Client: An arginine on one of the target's strands meets several residues of my nanobody's CDR3. The target is a porphobilinogen deaminase C-terminal domain-containing protein from a Verrucomicrobiota bacterium.

Target sequence: MRAIVGSANDHEMLLCLRAEREFLRLLQGDCNSPVAVLATIENGMMKLRAQVFDQPSVAPREARVEGTCDDGEGLAGELLRQINGEQE

Starting nanobody: QVQLVESGGGLVQPGGSLRLSCAASGSIISATMVGWYRQAPGEQRESVASMYRYGGILYADSVKGRFTISRDNAKNTVALQMNSLKPEDTAVYYCHALGLSWDSSDQYWGQGTQVTVSS

Backbone model:
Amino acid sequence: MRAIVGSANDHEMLLCLRAEREFLRLLQGDCNSPVAVLATIENGMMKLRAQVFDQPSVAPREARVEGTCDDGEGLAGELLRQINGEQE
Amino acid sequence: QVQLVESGGGLVQPGGSLRLSCAASGSIISATMVGWYRQAPGEQRESVASMYRYGGILYADSVKGRFTISRDNAKNTVALQMNSLKPEDTAVYYCHALGLSWDSSDQYWGQGTQVTVSS
Repeated sequence: MRAIVGSANDHEMLLCLRAEREFLRLLQGDCNSPVAVLATIENGMMKLRAQVFDQPSVAPREARVEGTCDDGEGLAGELLRQINGEQE
Repeated sequence: QVQLVESGGGLVQPGGSLRLSCAASGSIISATMVGWYRQAPGEQRESVASMYRYGGILYADSVKGRFTISRDNAKNTVALQMNSLKPEDTAVYYCHALGLSWDSSDQYWGQGTQVTVSS
């Protein structure tokens, strides 16, 4: 008999993966710098954080965003805007 | 903590190949990104190749199609296969790993290995 173990974890892992990949996709156009990106889900809230290392001797550009885990791709866009210093 | 040690550098003729290896001690498995940087004399250190925990790979435009990054989790190593080497690839190559959590960041660097491409 198989138990459905980790089904919620698999779904949350997929949501995190999608958000991280979306951020990297959005950034890839003009960025050759190393990038660290992390998505985690706690209590239905996604937290997304990134660092972009344009130069090794200089502090990285970094930002953090959080919101509903169902909108990870929207959070990735907001994260990139904050990394780039963009404002509305 | 994590220590990174590079190997495989050396002198090679233009058009030749080298394979760099980065051995990690400690737990590199949690790294969100592992990759390679290089620094030529008189220049700033630049990214060469990066690999992410979910399989994303980024290369500098100058090395695309010539360099391949790979990871061997069983050996806890990261490698950079460098083909069609050019004099412009001459640099010290560094292994780099980034750990990232919501509350903290860790950054690890190797000591570097020299690659010289010269007639």

Consultant: That arginine is R49, numbering sequentially along each chain rather than by an antibody scheme. CDR3 lies along the target's strands, while CDR2 reaches the helix bearing E20. All structures and outcomes here are computed predictions, untested by experiment. Each trial modifies the best design so far, the template.

Client: What about the nanobody replacements L58->I and L100->V? L58 in CDR2 grazes target Q28, and L100 in CDR3 packs against target A36, V37, L38, R49 and Q51.

Consultant: The pair is predicted to impair binding, and no reliable pose emerges. Valine may be too short to span that strand surface, though the two effects cannot be separated.

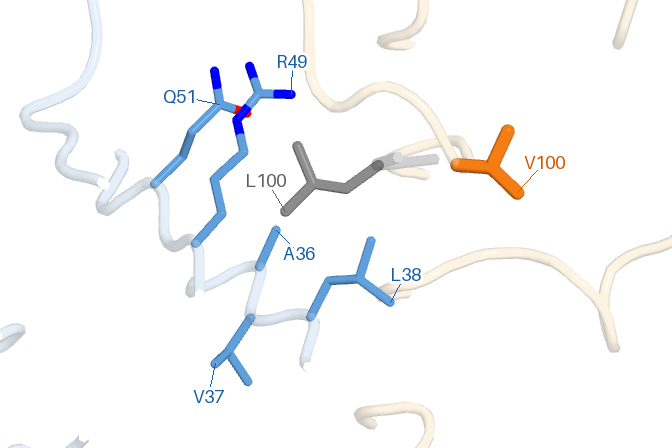
L100->V overlaid on the template's pose near target A36, V37, L38, R49 and Q51, with the old side chain gray, the new one orange and target residues blue. Here and below, any dashes link polar atoms that lie close in one sampled model; the text goes by what most predictions agree on, which may be fewer bonds.

Client: And M33->L in CDR1? The methionine only brushes target V35.

Consultant: On this template it is predicted to be deleterious. The complex cannot be placed with confidence, and so faint an original contact offers no explanation.

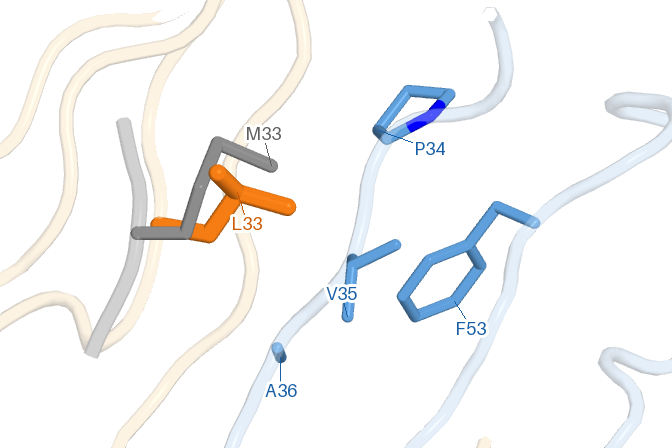
M33->L beside target P34, V35, A36 and F53.

Client: S104 in CDR3 hydrogen-bonds to target R49 through backbone. What does S104->G do?

Consultant: It is expected to reduce affinity, leaving the pose uncertain. Glycine retains the backbone atoms, but its flexibility may loosen the loop that presents them.

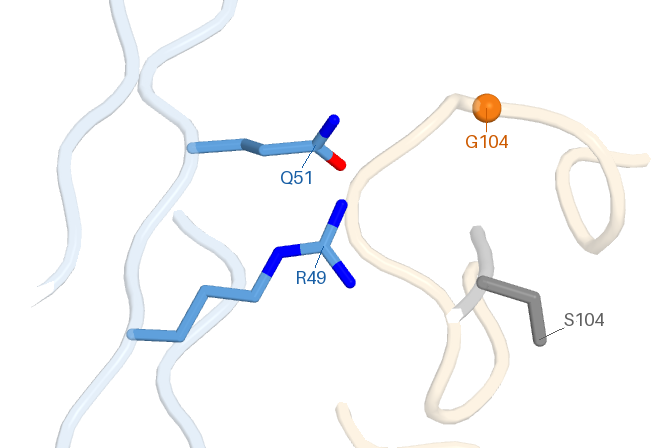
S104->G overlaid on the template's pose near target R49 and Q51.

Client: Suppose CDR2 takes S50->K and R53->I. S50 has no stable contact, while R53 forms a salt bridge with target E20.

Consultant: Together they are predicted to diminish binding, with no dependable pose. Losing the charge pair could matter, as could crowding by the long lysine.

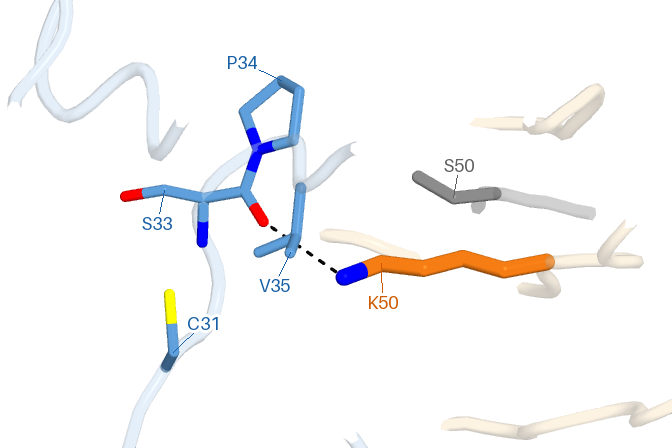
S50->K near target C31, S33, P34 and V35.

Client: How about Y52->D with S104->Q? Y52 in CDR2 rests on target L24 and V35, hydrogen-bonding to the V35 backbone, and S104 has its backbone bond to R49.

Consultant: This combination is predicted to improve binding and becomes the template. D52 forms a salt bridge with R21 on the target helix, and Q104 keeps the backbone bond. The new charge pair is a plausible reason, but neither replacement is assessed alone.

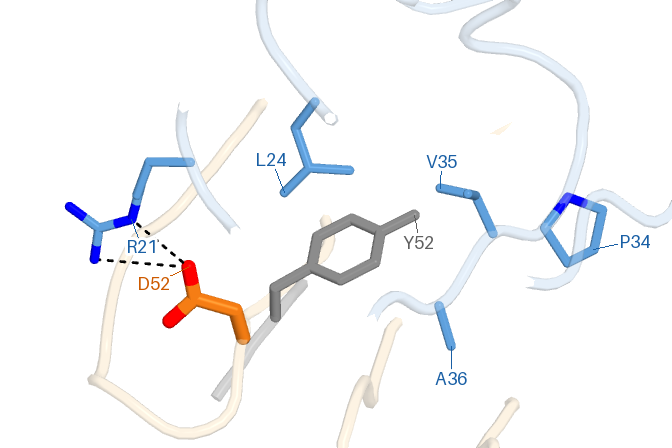
Y52->D among target R21, L24, P34, V35 and A36.

Client: Q107 in CDR3 lies against target F53. What happens with Q107->H?

Consultant: It is predicted to boost binding greatly, so it is carried forward. Histidine contacts the same phenylalanine, perhaps fitting better as a compact, flat ring. Elsewhere, framework Y37 gains packing on target P56, and the nanobody's Y54 packs and hydrogen-bonds with target E20, so the benefit may be spread across the interface.

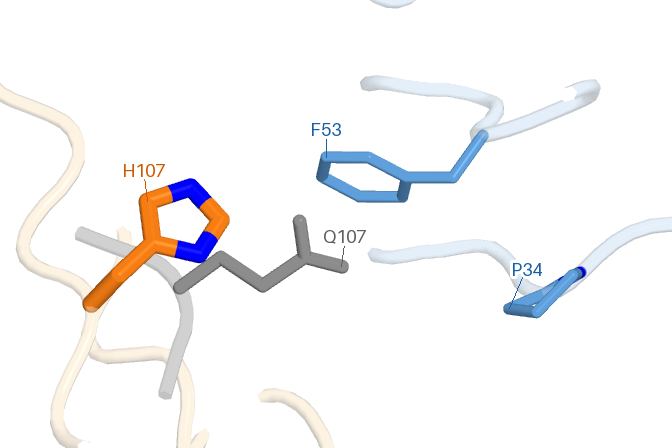
Q107->H with target P34 and F53.

Client: Consider S101->G and W102->F in CDR3. Both original residues make backbone hydrogen bonds to target R49. W102 also bonds that way to R64 and packs on K47, L48, R49, R64 and E66.

Consultant: The pair is predicted to impair binding severely, and no trustworthy pose remains. A smaller ring probably covers less of those long side chains, while glycine may slacken the backbone pairing.

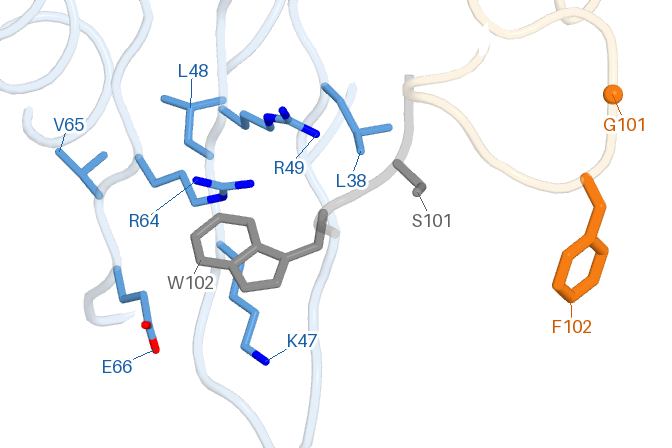
W102->F and S101->G overlaid on the template's pose near target L38, K47, L48, R49, R64, V65 and E66.

Client: What about L100->A and S105->A? L100 spans the target's strands, and S105 hydrogen-bonds to target Q51.

Consultant: They are expected to reduce affinity sharply. A100 merely skims target L38, and A105 has no lasting contact. The nanobody's W102 picks up L38 but loses E66 and its bond to R64, while Q104 loses its bond to R49. Removing both hydrophobic bulk and a hydroxyl seems to unsettle the whole loop.

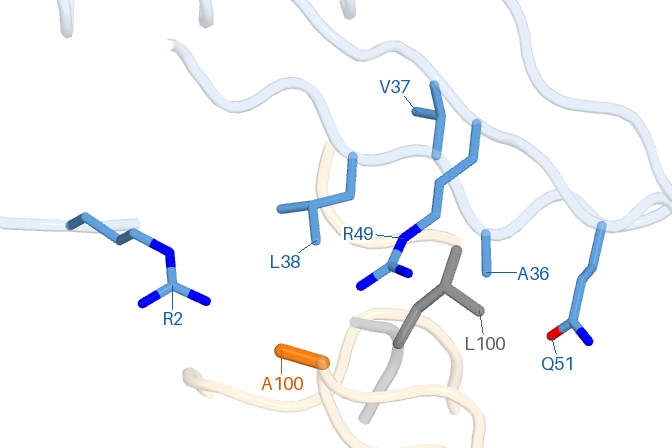
L100->A near target R2, A36, V37, L38, R49 and Q51.

Client: L98 and H107 in CDR3 both pack against target F53. How do L98->P and H107->Y fare?

Consultant: They are predicted to be strongly deleterious. Both still touch F53, with proline adding target A36 and tyrosine adding P60. However, the pose shifts, and the nanobody's T32 and M33 lose their packing. Proline's constrained backbone or tyrosine's larger ring may force that rearrangement.

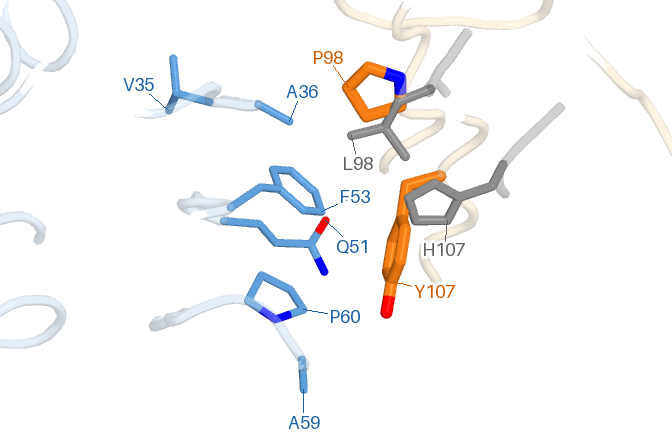
H107->Y and L98->P near target V35, A36, Q51, F53, A59 and P60.

Client: In the current template, D52 only grazes target L24. What does D52->S do?

Consultant: It is predicted to diminish binding greatly. Serine packs on target P34 and V35, but the nanobody shifts, losing its Y37 contact with P56, its R53 salt bridge with E20 and its Y54 contact with L17. Aspartate may help orient CDR2 near the helix, even without a persistent salt bridge of its own.

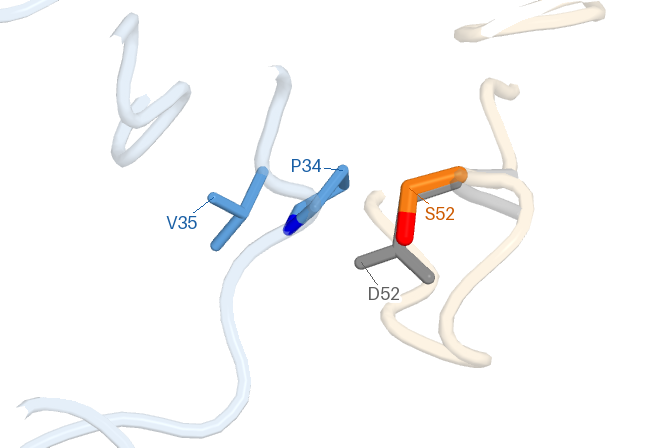
D52->S near target P34 and V35, with the old binder overlaid on the new pose.

Client: And D106->F, at a CDR3 position with no regular target contact?

Consultant: That is predicted to be neutral, and the template stays. Phenylalanine finds no partner either, suggesting that this position lies outside the interface. The nanobody's Y54 and L100 shed some packing without evident cost.

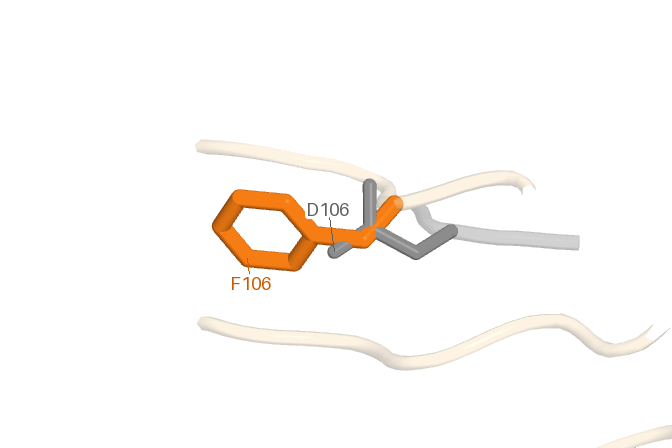
D106->F, with no target residue close enough to be drawn.

Client: What of Y54->D with S101->Q? Y54 packs on target L17, E20 and R21 and hydrogen-bonds to E20, while S101 has its backbone bond to R49.

Consultant: Binding is predicted to stay about the same, so neither is kept. D54 scarcely reaches target L24, and Q101 preserves the backbone bond. The nanobody's R53 loses its salt bridge, but its S47 gains contacts with target P56 and S57, which may compensate for the losses at the helix.

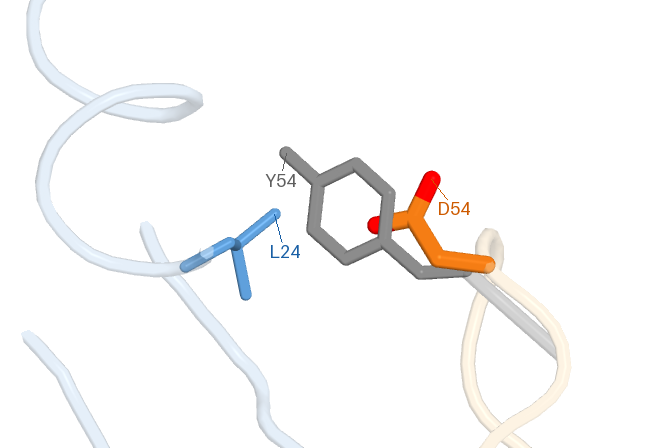
Y54->D near target L24, with the old binder overlaid on the new pose.

Client: Suppose CDR1 takes T32->S and M33->L. T32 rests on target A36, and M33 now contacts P34 and F53.

Consultant: The pair is expected to enhance affinity and becomes the template. S32 keeps A36, while L33 packs on target P34, V35 and F53, a hydrophobic patch suited to leucine. Since M33->L alone is predicted to impair the starting design's binding, its value probably depends on the smaller neighbor or the replacements already adopted.

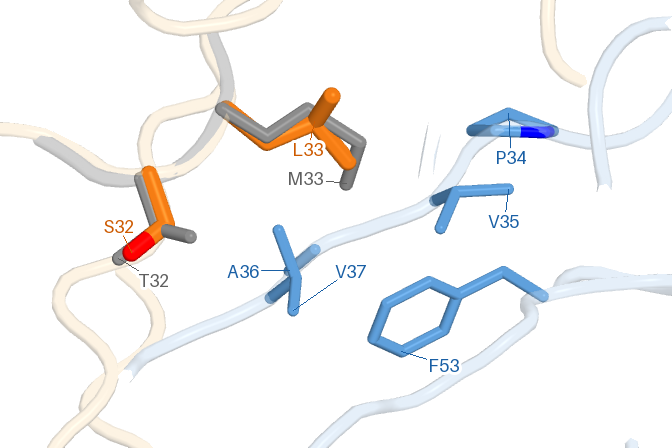
M33->L and T32->S beside target P34, V35, A36, V37 and F53.

Client: Q104 bonds to target R49 through backbone. What about Q104->R?

Consultant: It is predicted to leave binding essentially unchanged and is not adopted. Arginine keeps the same bond, consistent with a contact that needs no particular side-chain group.

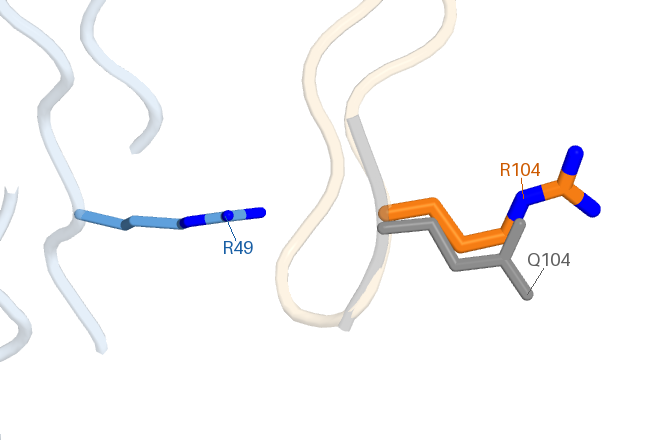
Q104->R beside target R49.

Client: And S101->W with Q104->D? Both positions make backbone bonds to target R49.

Consultant: These are predicted to impair binding. W101 retains its bond and adds packing on target L38 and T40, but D104 loses contact despite a charge complementary to R49. The pose moves, separating the nanobody's L33 from V35 and its Y37 from P56. The added packing apparently cannot offset that disruption.

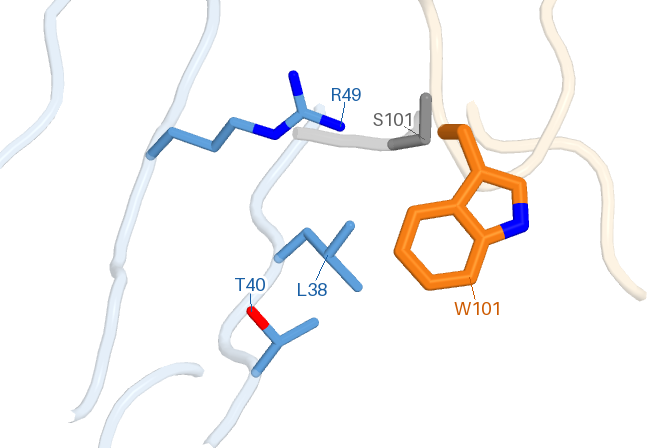
S101->W near target L38, T40 and R49.

Client: What if L100->W and W102->L exchange the two side chains? L100 covers target A36, V37, L38, R49 and Q51, and W102 covers K47, L48, R49, R64 and E66.

Consultant: The exchange is predicted to be highly deleterious and yields no convincing pose. The composition is identical, so placement presumably matters: tryptophan may crowd position 100, while leucine underfills position 102.

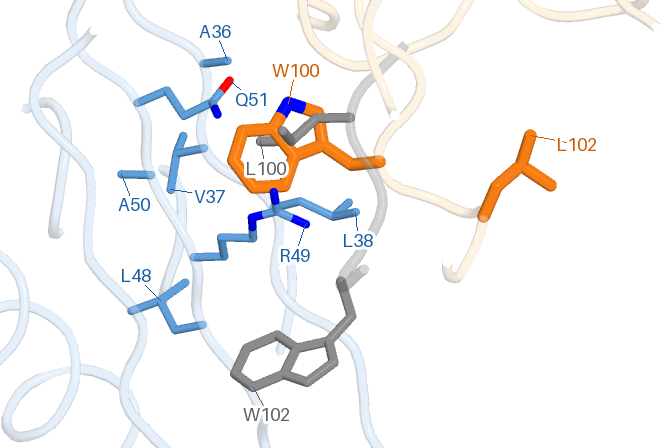
L100->W and W102->L near target A36, V37, L38, L48, R49, A50 and Q51.

Client: How about R53->F and L58->F in CDR2? R53 now just brushes target E20, and L58 lies on the target loop at N32, S33 and P34.

Consultant: The pair is predicted to be neutral, leaving the template in place. The nanobody's new F53 packs on target R2, and F58 covers the same loop as leucine. Its Y37 and S50 lose packing, so gains and losses may cancel.

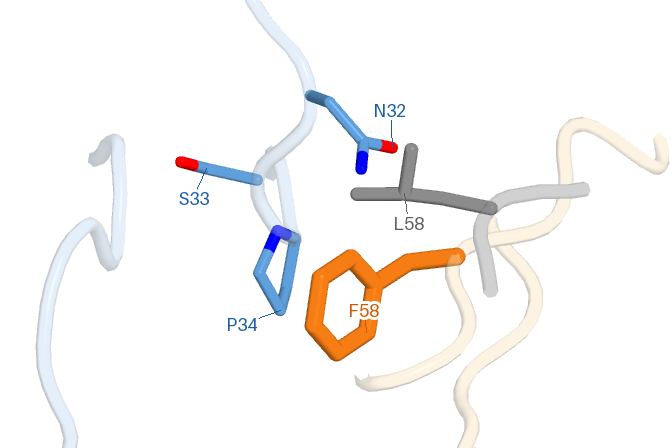
L58->F against target N32, S33 and P34.

Client: H107 packs against target F53. What does H107->W do?

Consultant: It is expected to reduce affinity. Tryptophan still touches F53, so the contacts alone do not explain the result. With histidine also outranking glutamine, the position may prefer a small ring.

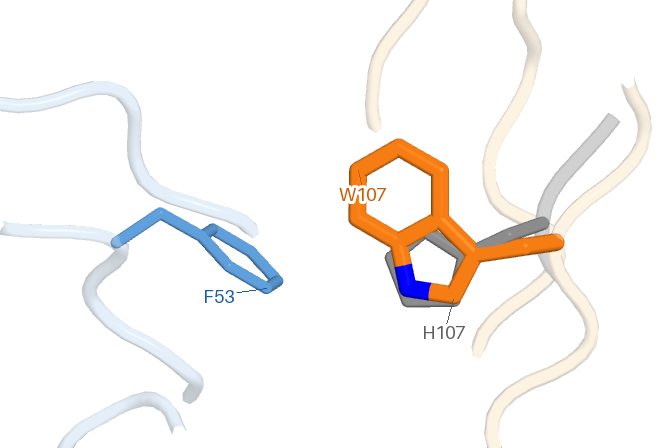
H107->W beside target F53.

Client: What about L98->G and S105->G? L98 packs on target F53, and S105 hydrogen-bonds to R49 and Q51.

Consultant: They are predicted to diminish binding. G98 only skims target A36 and Q51, and G105 hardly meets R49. The nanobody's L100 also loses A36 and V37. The glycines remove packing and hydrogen bonds, and probably make CDR3 more mobile.

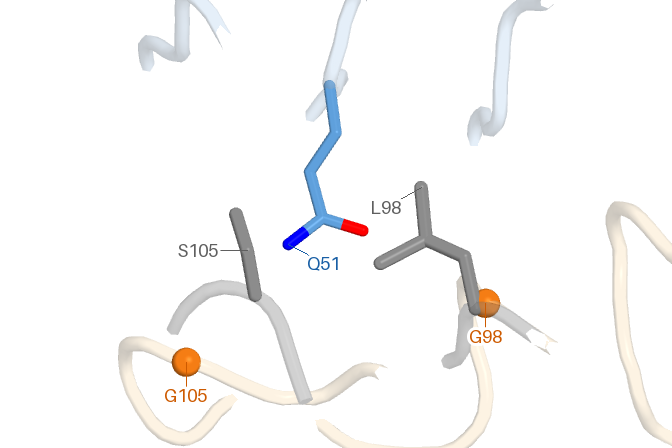
S105->G and L98->G near target Q51, with the old binder overlaid on the new pose.

Client: Which design is best overall?

Consultant: The one carrying T32->S, M33->L, Y52->D, S104->Q and Q107->H. Together these are predicted to improve binding greatly over the start, although confidence in the modelled interface is only moderate.

Final nanobody: QVQLVESGGGLVQPGGSLRLSCAASGSIISASLVGWYRQAPGEQRESVASMDRYGGILYADSVKGRFTISRDNAKNTVALQMNSLKPEDTAVYYCHALGLSWDQSDHYWGQGTQVTVSS

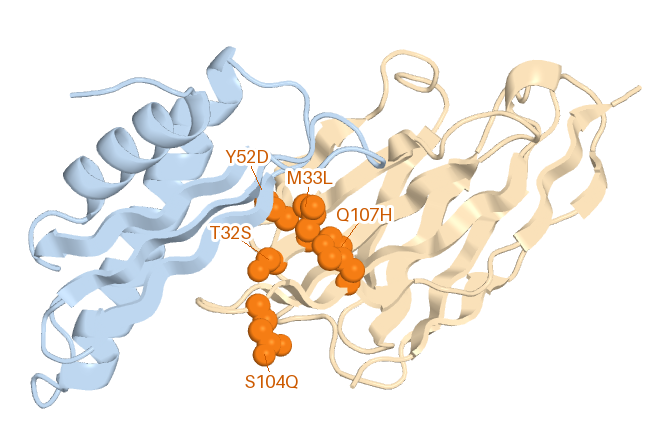
The final complex, with the target pale blue, the binder pale orange and side chains that differ from the start shown as orange spheres.

Client: So what does this target want from a binder?

Consultant: The predictions favor a CDR3 held against the strands around target R49. That means leucine at binder position 100, tryptophan at 102, backbone hydrogen bonds from 101, 102 and 104, and serine at 105 reaching R49 and Q51. Much of this evidence comes from paired replacements, so individual contributions remain uncertain.

Around target F53 and the P34 to A36 stretch, they favor binder L98, a compact histidine at 107, and L33 accompanied by S32. Near the helix, aspartate is preferred to serine at binder position 52, despite little direct contact. Binder positions 53, 54, 58 and 106 look more tolerant.

The predictions argue against putting glycine or proline into CDR3's contacting positions, shrinking or exchanging L100 and W102, and placing a larger ring at 107. They also discourage extra packing that comes at the price of a shifted pose.